Fitting an antibody to the helical face of an Mrr-like domain

A surface that mixes exposed aromatic rings with acidic and amide side chains poses a double problem: a binder must cover the rings without depriving the polar groups of hydrogen-bonding partners. Such a surface lies along the helices of our target, a bacterial restriction system protein containing an Mrr-like N-terminal domain. Every structure and binding outcome here is a computed prediction, and none comes from an assay.

Target sequence: MNRNDLPNILYDTLDQLGGKADIVSVCKYIWEHYQTQLEHSENLFYTWQYDIRWAATELRKLGKMESAKVSSRGIWKINNRS

Starting antibody Fv: VH: EVQLVQSGAEVKKPGASVKVSCKASGYTDNYFFIHWVRQAPGQGLEWIGYIFPLISVSTYRRKFQGRVTMTADTSTSTVYMELSSLRSEDTAVYYCARYDRTTKSLGYWGQGTLVTVSS VL: DVQVTQSPSSLSASVGDRVTITCRSSQSLLYSNGKNYLSWYLHKPGKAPQLLIYEASNRASGVPDRFSGSGSGTDFTLTISSLQPEDFATYYCQQYKSPHLTFGQGTKVEIK

This is the structural model for those sequences.
Amino acid sequence: MNRNDLPNILYDTLDQLGGKADIVSVCKYIWEHYQTQLEHSENLFYTWQYDIRWAATELRKLGKMESAKVSSRGIWKINNRS
Amino acid sequence: EVQLVQSGAEVKKPGASVKVSCKASGYTDNYFFIHWVRQAPGQGLEWIGYIFPLISVSTYRRKFQGRVTMTADTSTSTVYMELSSLRSEDTAVYYCARYDRTTKSLGYWGQGTLVTVSS
Amino acid sequence: DVQVTQSPSSLSASVGDRVTITCRSSQSLLYSNGKNYLSWYLHKPGKAPQLLIYEASNRASGVPDRFSGSGSGTDFTLTISSLQPEDFATYYCQQYKSPHLTFGQGTKVEIK
Repeated sequence: MNRNDLPNILYDTLDQLGGKADIVSVCKYIWEHYQTQLEHSENLFYTWQYDIRWAATELRKLGKMESAKVSSRGIWKINNRS
Repeated sequence: EVQLVQSGAEVKKPGASVKVSCKASGYTDNYFFIHWVRQAPGQGLEWIGYIFPLISVSTYRRKFQGRVTMTADTSTSTVYMELSSLRSEDTAVYYCARYDRTTKSLGYWGQGTLVTVSS
Repeated sequence: DVQVTQSPSSLSASVGDRVTITCRSSQSLLYSNGKNYLSWYLHKPGKAPQLLIYEASNRASGVPDRFSGSGSGTDFTLTISSLQPEDFATYYCQQYKSPHLTFGQGTKVEIK
């Protein structure tokens, strides 16, 4: 697992959580499902909670996530058909 | 600047529990690990485990599994380590330490909390 | 588990001496990014440990130039080029390639 896997992991996480979730729920889901992979991911183990915000920015650039200006504060939401 | 301030020294009897607090001040981010490390008299540094304060999940060294619990209160930027079923060999100075993103190492340390277990 | 072992366990030295401490890891600490995940700490009685070296060779902020780290893979060295009175302490290597951190047993540097 590396940094470039995080956008897809984030999208799938949000989808599994019902299409929207707060950042804490996203991080908890990722830890629960990817802990072993994160522990063996070298640098990403130390940075992934920070890098997940970069992943959100990447999904927004691709139109796959709702803009931060539209979403409720602290809520990440995917776009349908994105 | 990040500072870690720990609760004061404790004297406990065998079989009791102790709960040590570690409060972060200055610029803090709940995305960083908090580690607990101890030093018994005449011994080296021993890693106990870590907590991710943001999501309140933790991992413990196998030796401590079942006797240690780490918790976090992110509203006060405080983490706790509780060690139960205390023995005389648990007498040590207990440190909290924070992961530093630049060094990826334990760059910030609490002042230490002496826990004495005596009958 | 990744284990690290220091040598020597203790040494006696005079101010101005060159001091060398070695650390050997049971597994390579080298990551694919070319960095070694080994740190060195200084610890004095009654004080918190202080980070000296990270990534095997990088000095932490505020650490004097007389401290240097070297090595790669499984073999690492901390060198103090000219020992000062404030350098009498116990030194620990510590691996962080595994999130289950391990410390060396320590090297006590004492005044002769």

Numbering runs sequentially along each chain, and antibody residues are labelled heavy or light. Each variant is built on the running best, initially the starting design, and compared with it.

The first variant, heavy V57Y/light S32H, is inferior by the score. The valine rested against target W31, and the serine hydrogen-bonded to target E42. The variant cannot be placed reliably on the target, so its contacts and the cause remain uncertain.

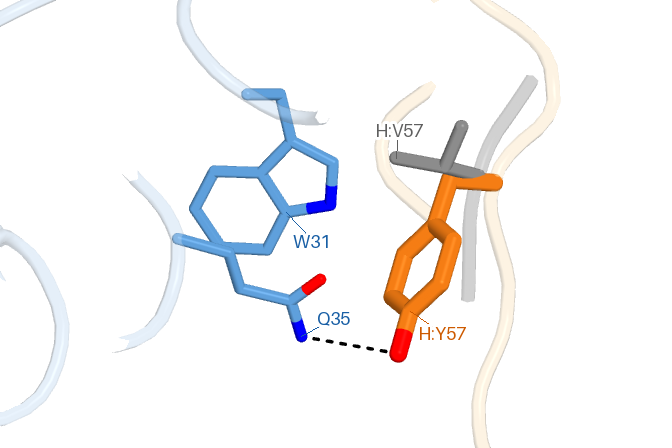
Heavy V57Y is shown with the old side chain in gray, the new one in orange, and target W31 and Q35 in blue. These views use one predicted model apiece and draw its polar contacts as dashes; the text follows the consensus of the predictions, so the two can differ.

With light Y31G/Y96L, the modelled interaction gets much stronger, making this the running best. The tyrosines respectively packed against target E42 and made a backbone hydrogen bond to target Y46; their replacements only graze these partners. However, light Y37 gains a hydrogen bond to target E42, heavy Y99 gains one to target N43, and heavy F52 reaches target W48. Removing bulk may let the neighbours settle closer, although neither mutation can be credited alone.

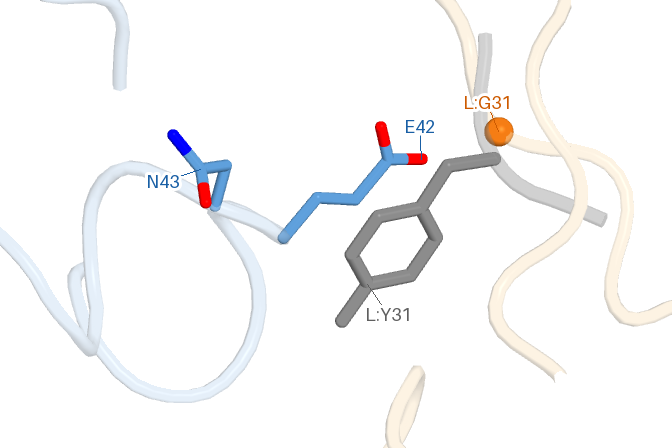
Light Y31G is shown with target E42 and N43.

Heavy V57I/light L101A has a large negative predicted effect. Isoleucine keeps valine's contact with target W31, while alanine gives up leucine's faint contact with target Y46. Heavy L54 and I55 lose their packing against target V24 and W31, respectively, suggesting that one or both mutations unsettle heavy CDR2.

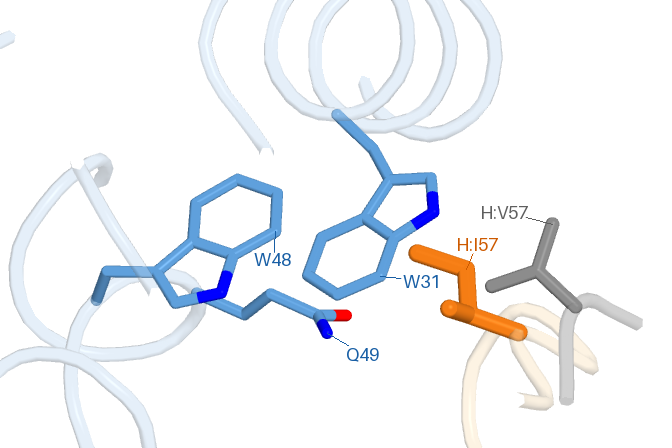
Heavy V57I appears beside target W31, W48 and Q49.

Light L96I is superior by the score and is carried forward. Both isomers merely brush target Y46, so the direct contact explains little. Elsewhere, heavy D29 gains packing against target Y50, heavy T59 hydrogen-bonds to target Q35, and light Y37 trades a bond to the backbone of target N43 for one to its side chain. Branching nearer the backbone may adjust how the loops sit.

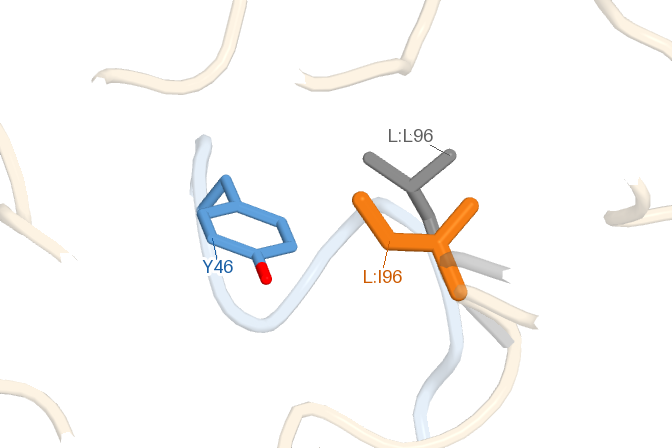
Light L96I is drawn with target Y46.

Heavy Y50D makes the modelled interaction weaker. This CDR2 tyrosine lay against target W31 and F45 and hydrogen-bonded to target E39, whereas aspartate only skims target Y46. A short, charged side chain is probably a poor cover for an aromatic patch.

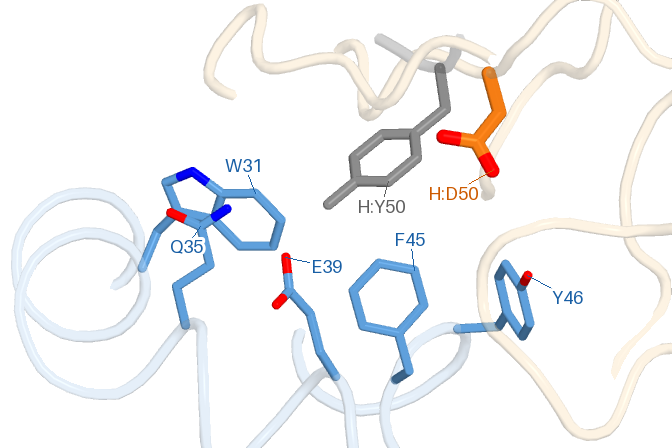
Heavy Y50D is shown among target W31, Q35, E39, F45 and Y46.

For heavy Y50L/Y99F, the predicted effect is negative. Leucine retains target F45 but loses target W31 and E39. Phenylalanine, in CDR3, still meets target Y46 but lacks the hydroxyl to bond with target N43. Either loss could contribute.

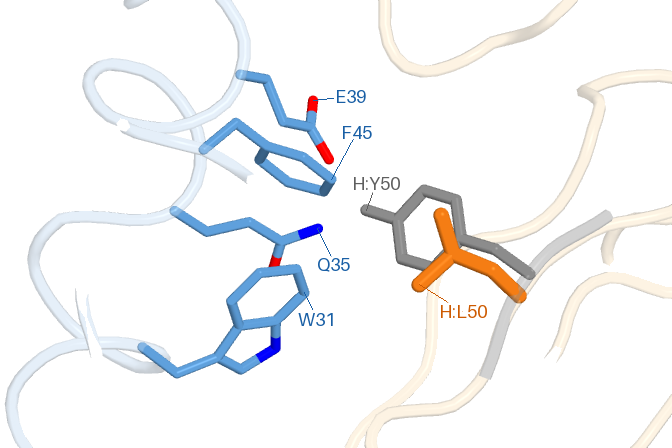
Heavy Y50L appears with target W31, Q35, E39 and F45.

Light G31R is far inferior by the score. Arginine packs against target E42, which glycine hardly reached, but forms no salt bridge. Hydrogen bonds from heavy H35 to target Y46 and from heavy T59 to target Q35 disappear, suggesting that bulk in light CDR1 disturbs the wider fit.

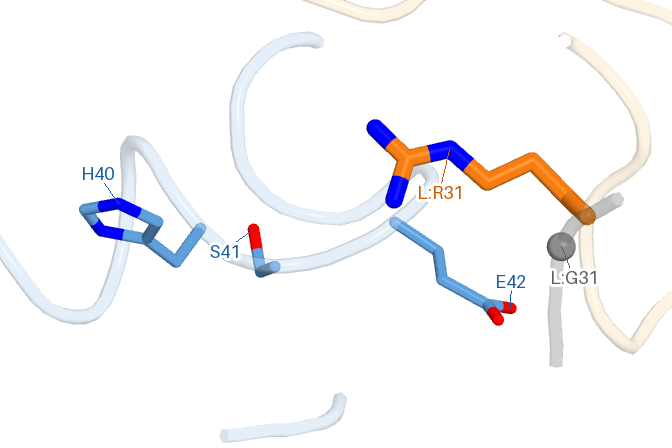
Light G31R is drawn beside target H40, S41 and E42.

Light S32D leaves the modelled interaction essentially unchanged and is not kept. The backbone hydrogen bond to target E42 survives, while the side-chain bond gives way to a close pair of negative charges. The backbone may supply the more important contact.

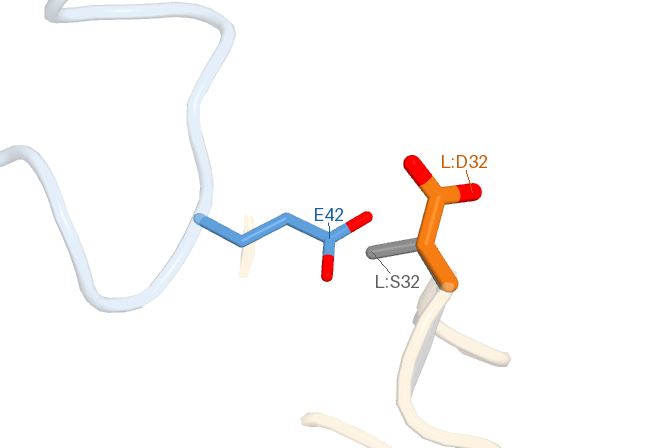
Light S32D is shown with target E42.

With heavy Y50R, the modelled interaction gets much weaker. Tyrosine engaged target W31, F45 and E39, but no dependable arrangement emerges for the arginine variant. Losing the ring is a plausible cause, although there are no new contacts to confirm it.

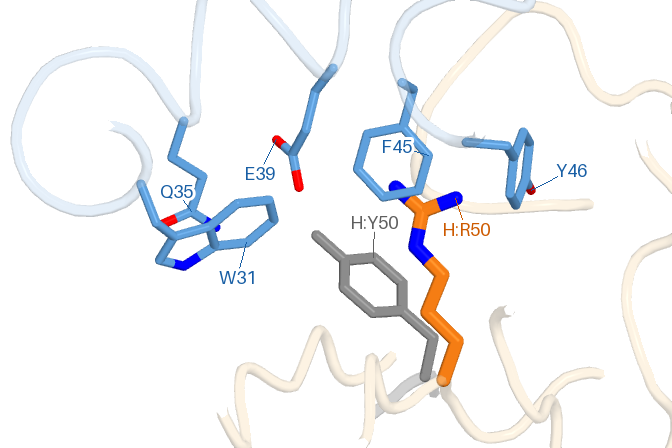
Heavy Y50R is overlaid on the earlier design's pose, with target W31, Q35, E39, F45 and Y46.

The predicted effect of heavy Y31D is neutral, and the running best stands. Aspartate loses tyrosine's packing and hydrogen bond with target R53, but keeps the contacts with target Q49 and Y50 and adds a hydrogen bond to the latter. These changes at heavy CDR1 may roughly cancel.

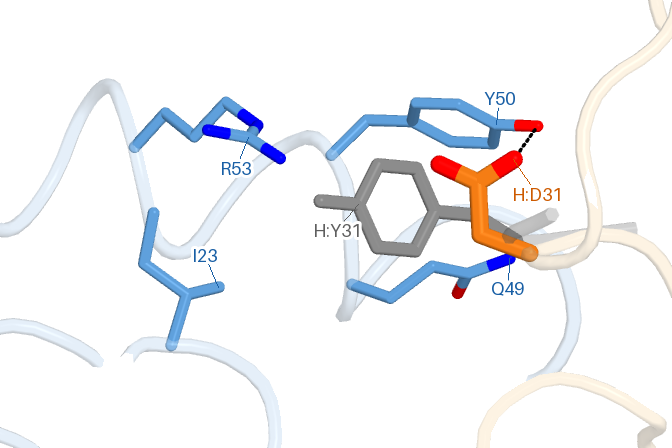
Heavy Y31D appears with target I23, Q49, Y50 and R53.

By the score, heavy V57F/Y99M is far inferior. Phenylalanine keeps target W31 and also reaches target Q35; methionine keeps target Y46 but loses the hydrogen bond to target N43. Heavy CDR1 contacts rearrange as well. Crowding at the first position or the missing bond at the second could be responsible.

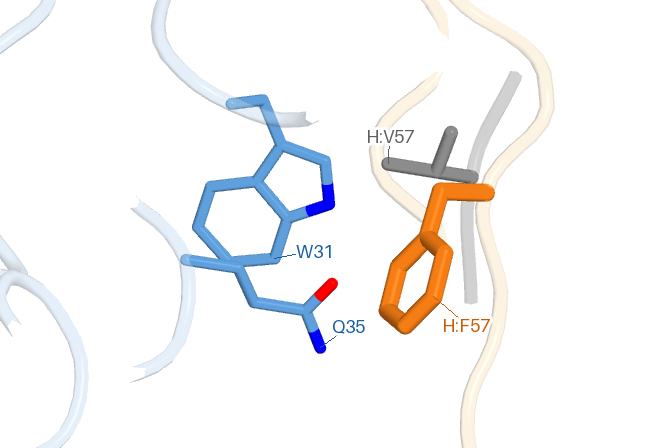
Heavy V57F is drawn with target W31 and Q35.

Heavy F33P has a positive predicted effect and joins the running best. Phenylalanine touched target W31, F45 and Y46, while proline touches only the last. In exchange, heavy F32 gains target T47 and Y50, and heavy F52 gains target W31. The compact, rigid proline may reshape CDR1 and make room for these rings, outweighing hydrogen bonds lost at heavy D29 and Y31.

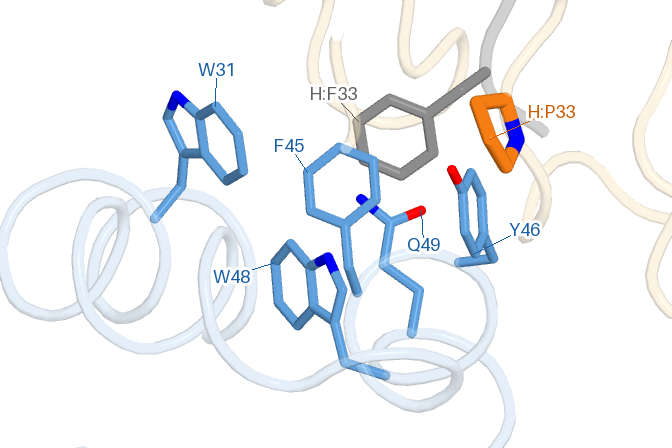
Heavy F33P is shown among target W31, F45, Y46, W48 and Q49.

Heavy S56G is level by the score and is not adopted. Neither residue makes a lasting target contact, consistent with a position that contributes little directly.

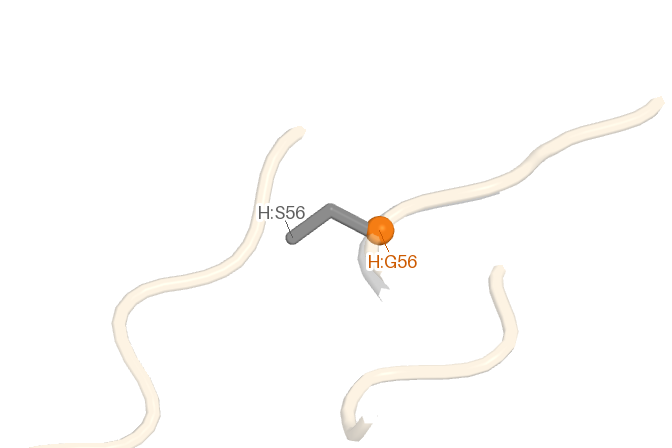
Heavy S56G is shown with no target residue near enough to draw.

Light G31K makes the modelled interaction weaker. In place of glycine's glancing contact with target E42, lysine hydrogen-bonds to target N43. Meanwhile, heavy Y99 loses its own bond to that residue, and light Y37 loses its bond to target E42. As with arginine, a long side chain here seems to cost its neighbours more than it adds.

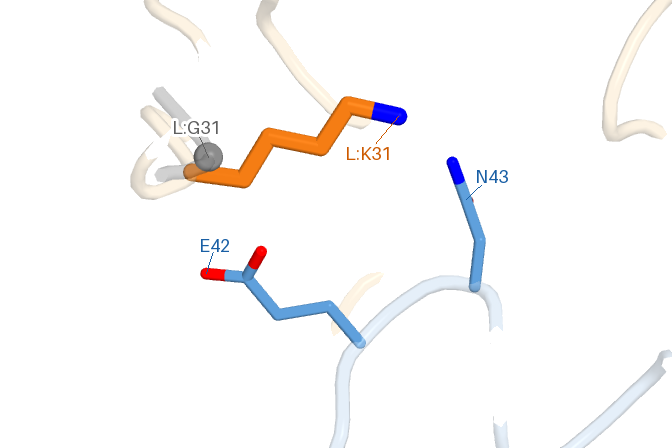
Light G31K appears beside target E42 and N43.

The predicted effect of heavy Y50W/I55Y is strongly negative. Tryptophan still covers target W31 and F45, and the new tyrosine adds target Q49 to isoleucine's partners, target C27, K28, W31 and W48. Yet heavy F52 loses target W31 and W48, and heavy L54 loses target Q49. One or both larger rings may displace well-seated neighbours.

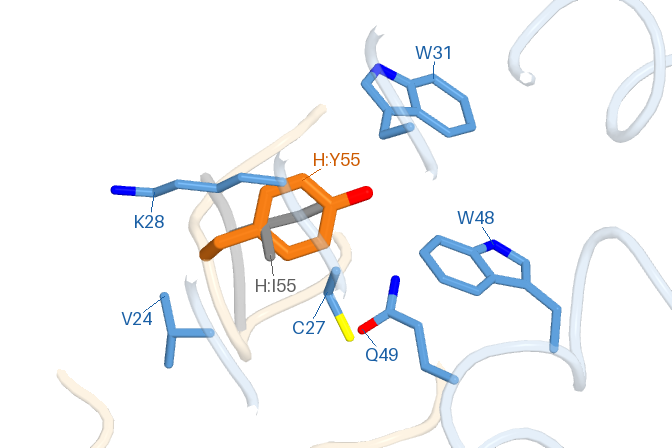
Heavy I55Y is drawn with target V24, C27, K28, W31, W48 and Q49.

Light K97Y has no appreciable predicted effect, so lysine stays. Both side chains lie against target E42, and heavy-chain contacts are both gained and lost. A positive charge appears dispensable at this CDR3 position.

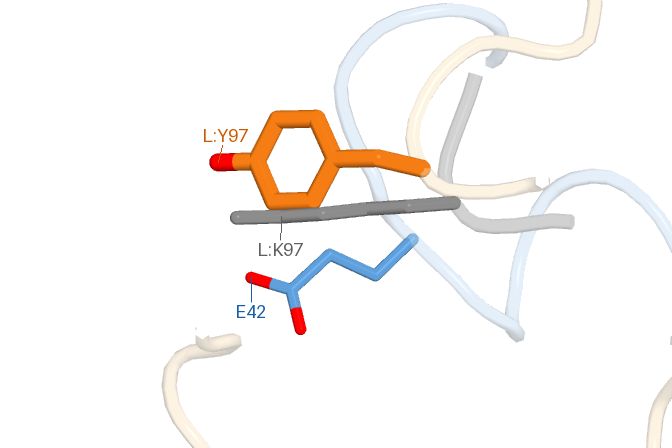
Light K97Y is shown beside target E42.

With heavy Y99K/light P99N, the modelled interaction becomes much weaker. Lysine abandons tyrosine's contacts with target N43, Y46 and T47 for a salt bridge to target E39. Asparagine replaces proline's packing against target E39 and F45 with hydrogen bonds to target Q35 and T36. The antibody shifts, heavy Y31 loses target R53, and the new polar contacts apparently fail to compensate.

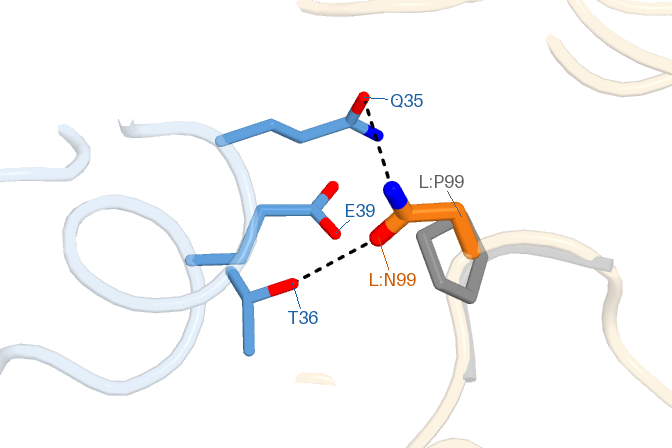
Light P99N is shown with target Q35, T36 and E39, with the old binder overlaid on the new pose.

The overall best carries heavy F33P and light Y31G/Y96I relative to the start. It is far superior to the start by the score, and its interface is predicted with confidence.

Final sequence: VH: EVQLVQSGAEVKKPGASVKVSCKASGYTDNYFPIHWVRQAPGQGLEWIGYIFPLISVSTYRRKFQGRVTMTADTSTSTVYMELSSLRSEDTAVYYCARYDRTTKSLGYWGQGTLVTVSS VL: DVQVTQSPSSLSASVGDRVTITCRSSQSLLGSNGKNYLSWYLHKPGKAPQLLIYEASNRASGVPDRFSGSGSGTDFTLTISSLQPEDFATYYCQQIKSPHLTFGQGTKVEIK

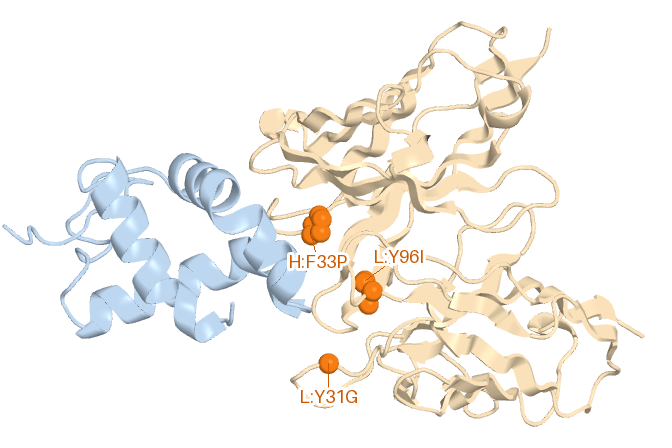
The whole final complex is shown with the target in pale blue, the binder in pale orange, and side chains that differ from the start as orange spheres.

The predictions favor a closely fitted hydrophobic cover for target W31, F45 and W48, supplied by aromatic heavy Y50 and F52 and aliphatic heavy I55 and V57, with heavy L54 and light P99 alongside. Around target E42 and N43, they favor the tyrosines at light 37 and heavy 99, which combine packing with hydrogen bonding, and glycine at light 31, which leaves room. Against target Y46, they prefer compact heavy P33 and branched light I96. Heavy 31 and 56 and light 32 and 97 each tolerate the single mutation tested.

The predictions disfavor charged residues at heavy 50 and long basic ones at light 31. Enlarging heavy 55 or 57, or replacing heavy Y99 or light P99, also looks unfavorable, though these changes were tested only in pairs. On this surface, a side chain's predicted value seems to depend as much on the contacts it allows its neighbours as on those it makes itself.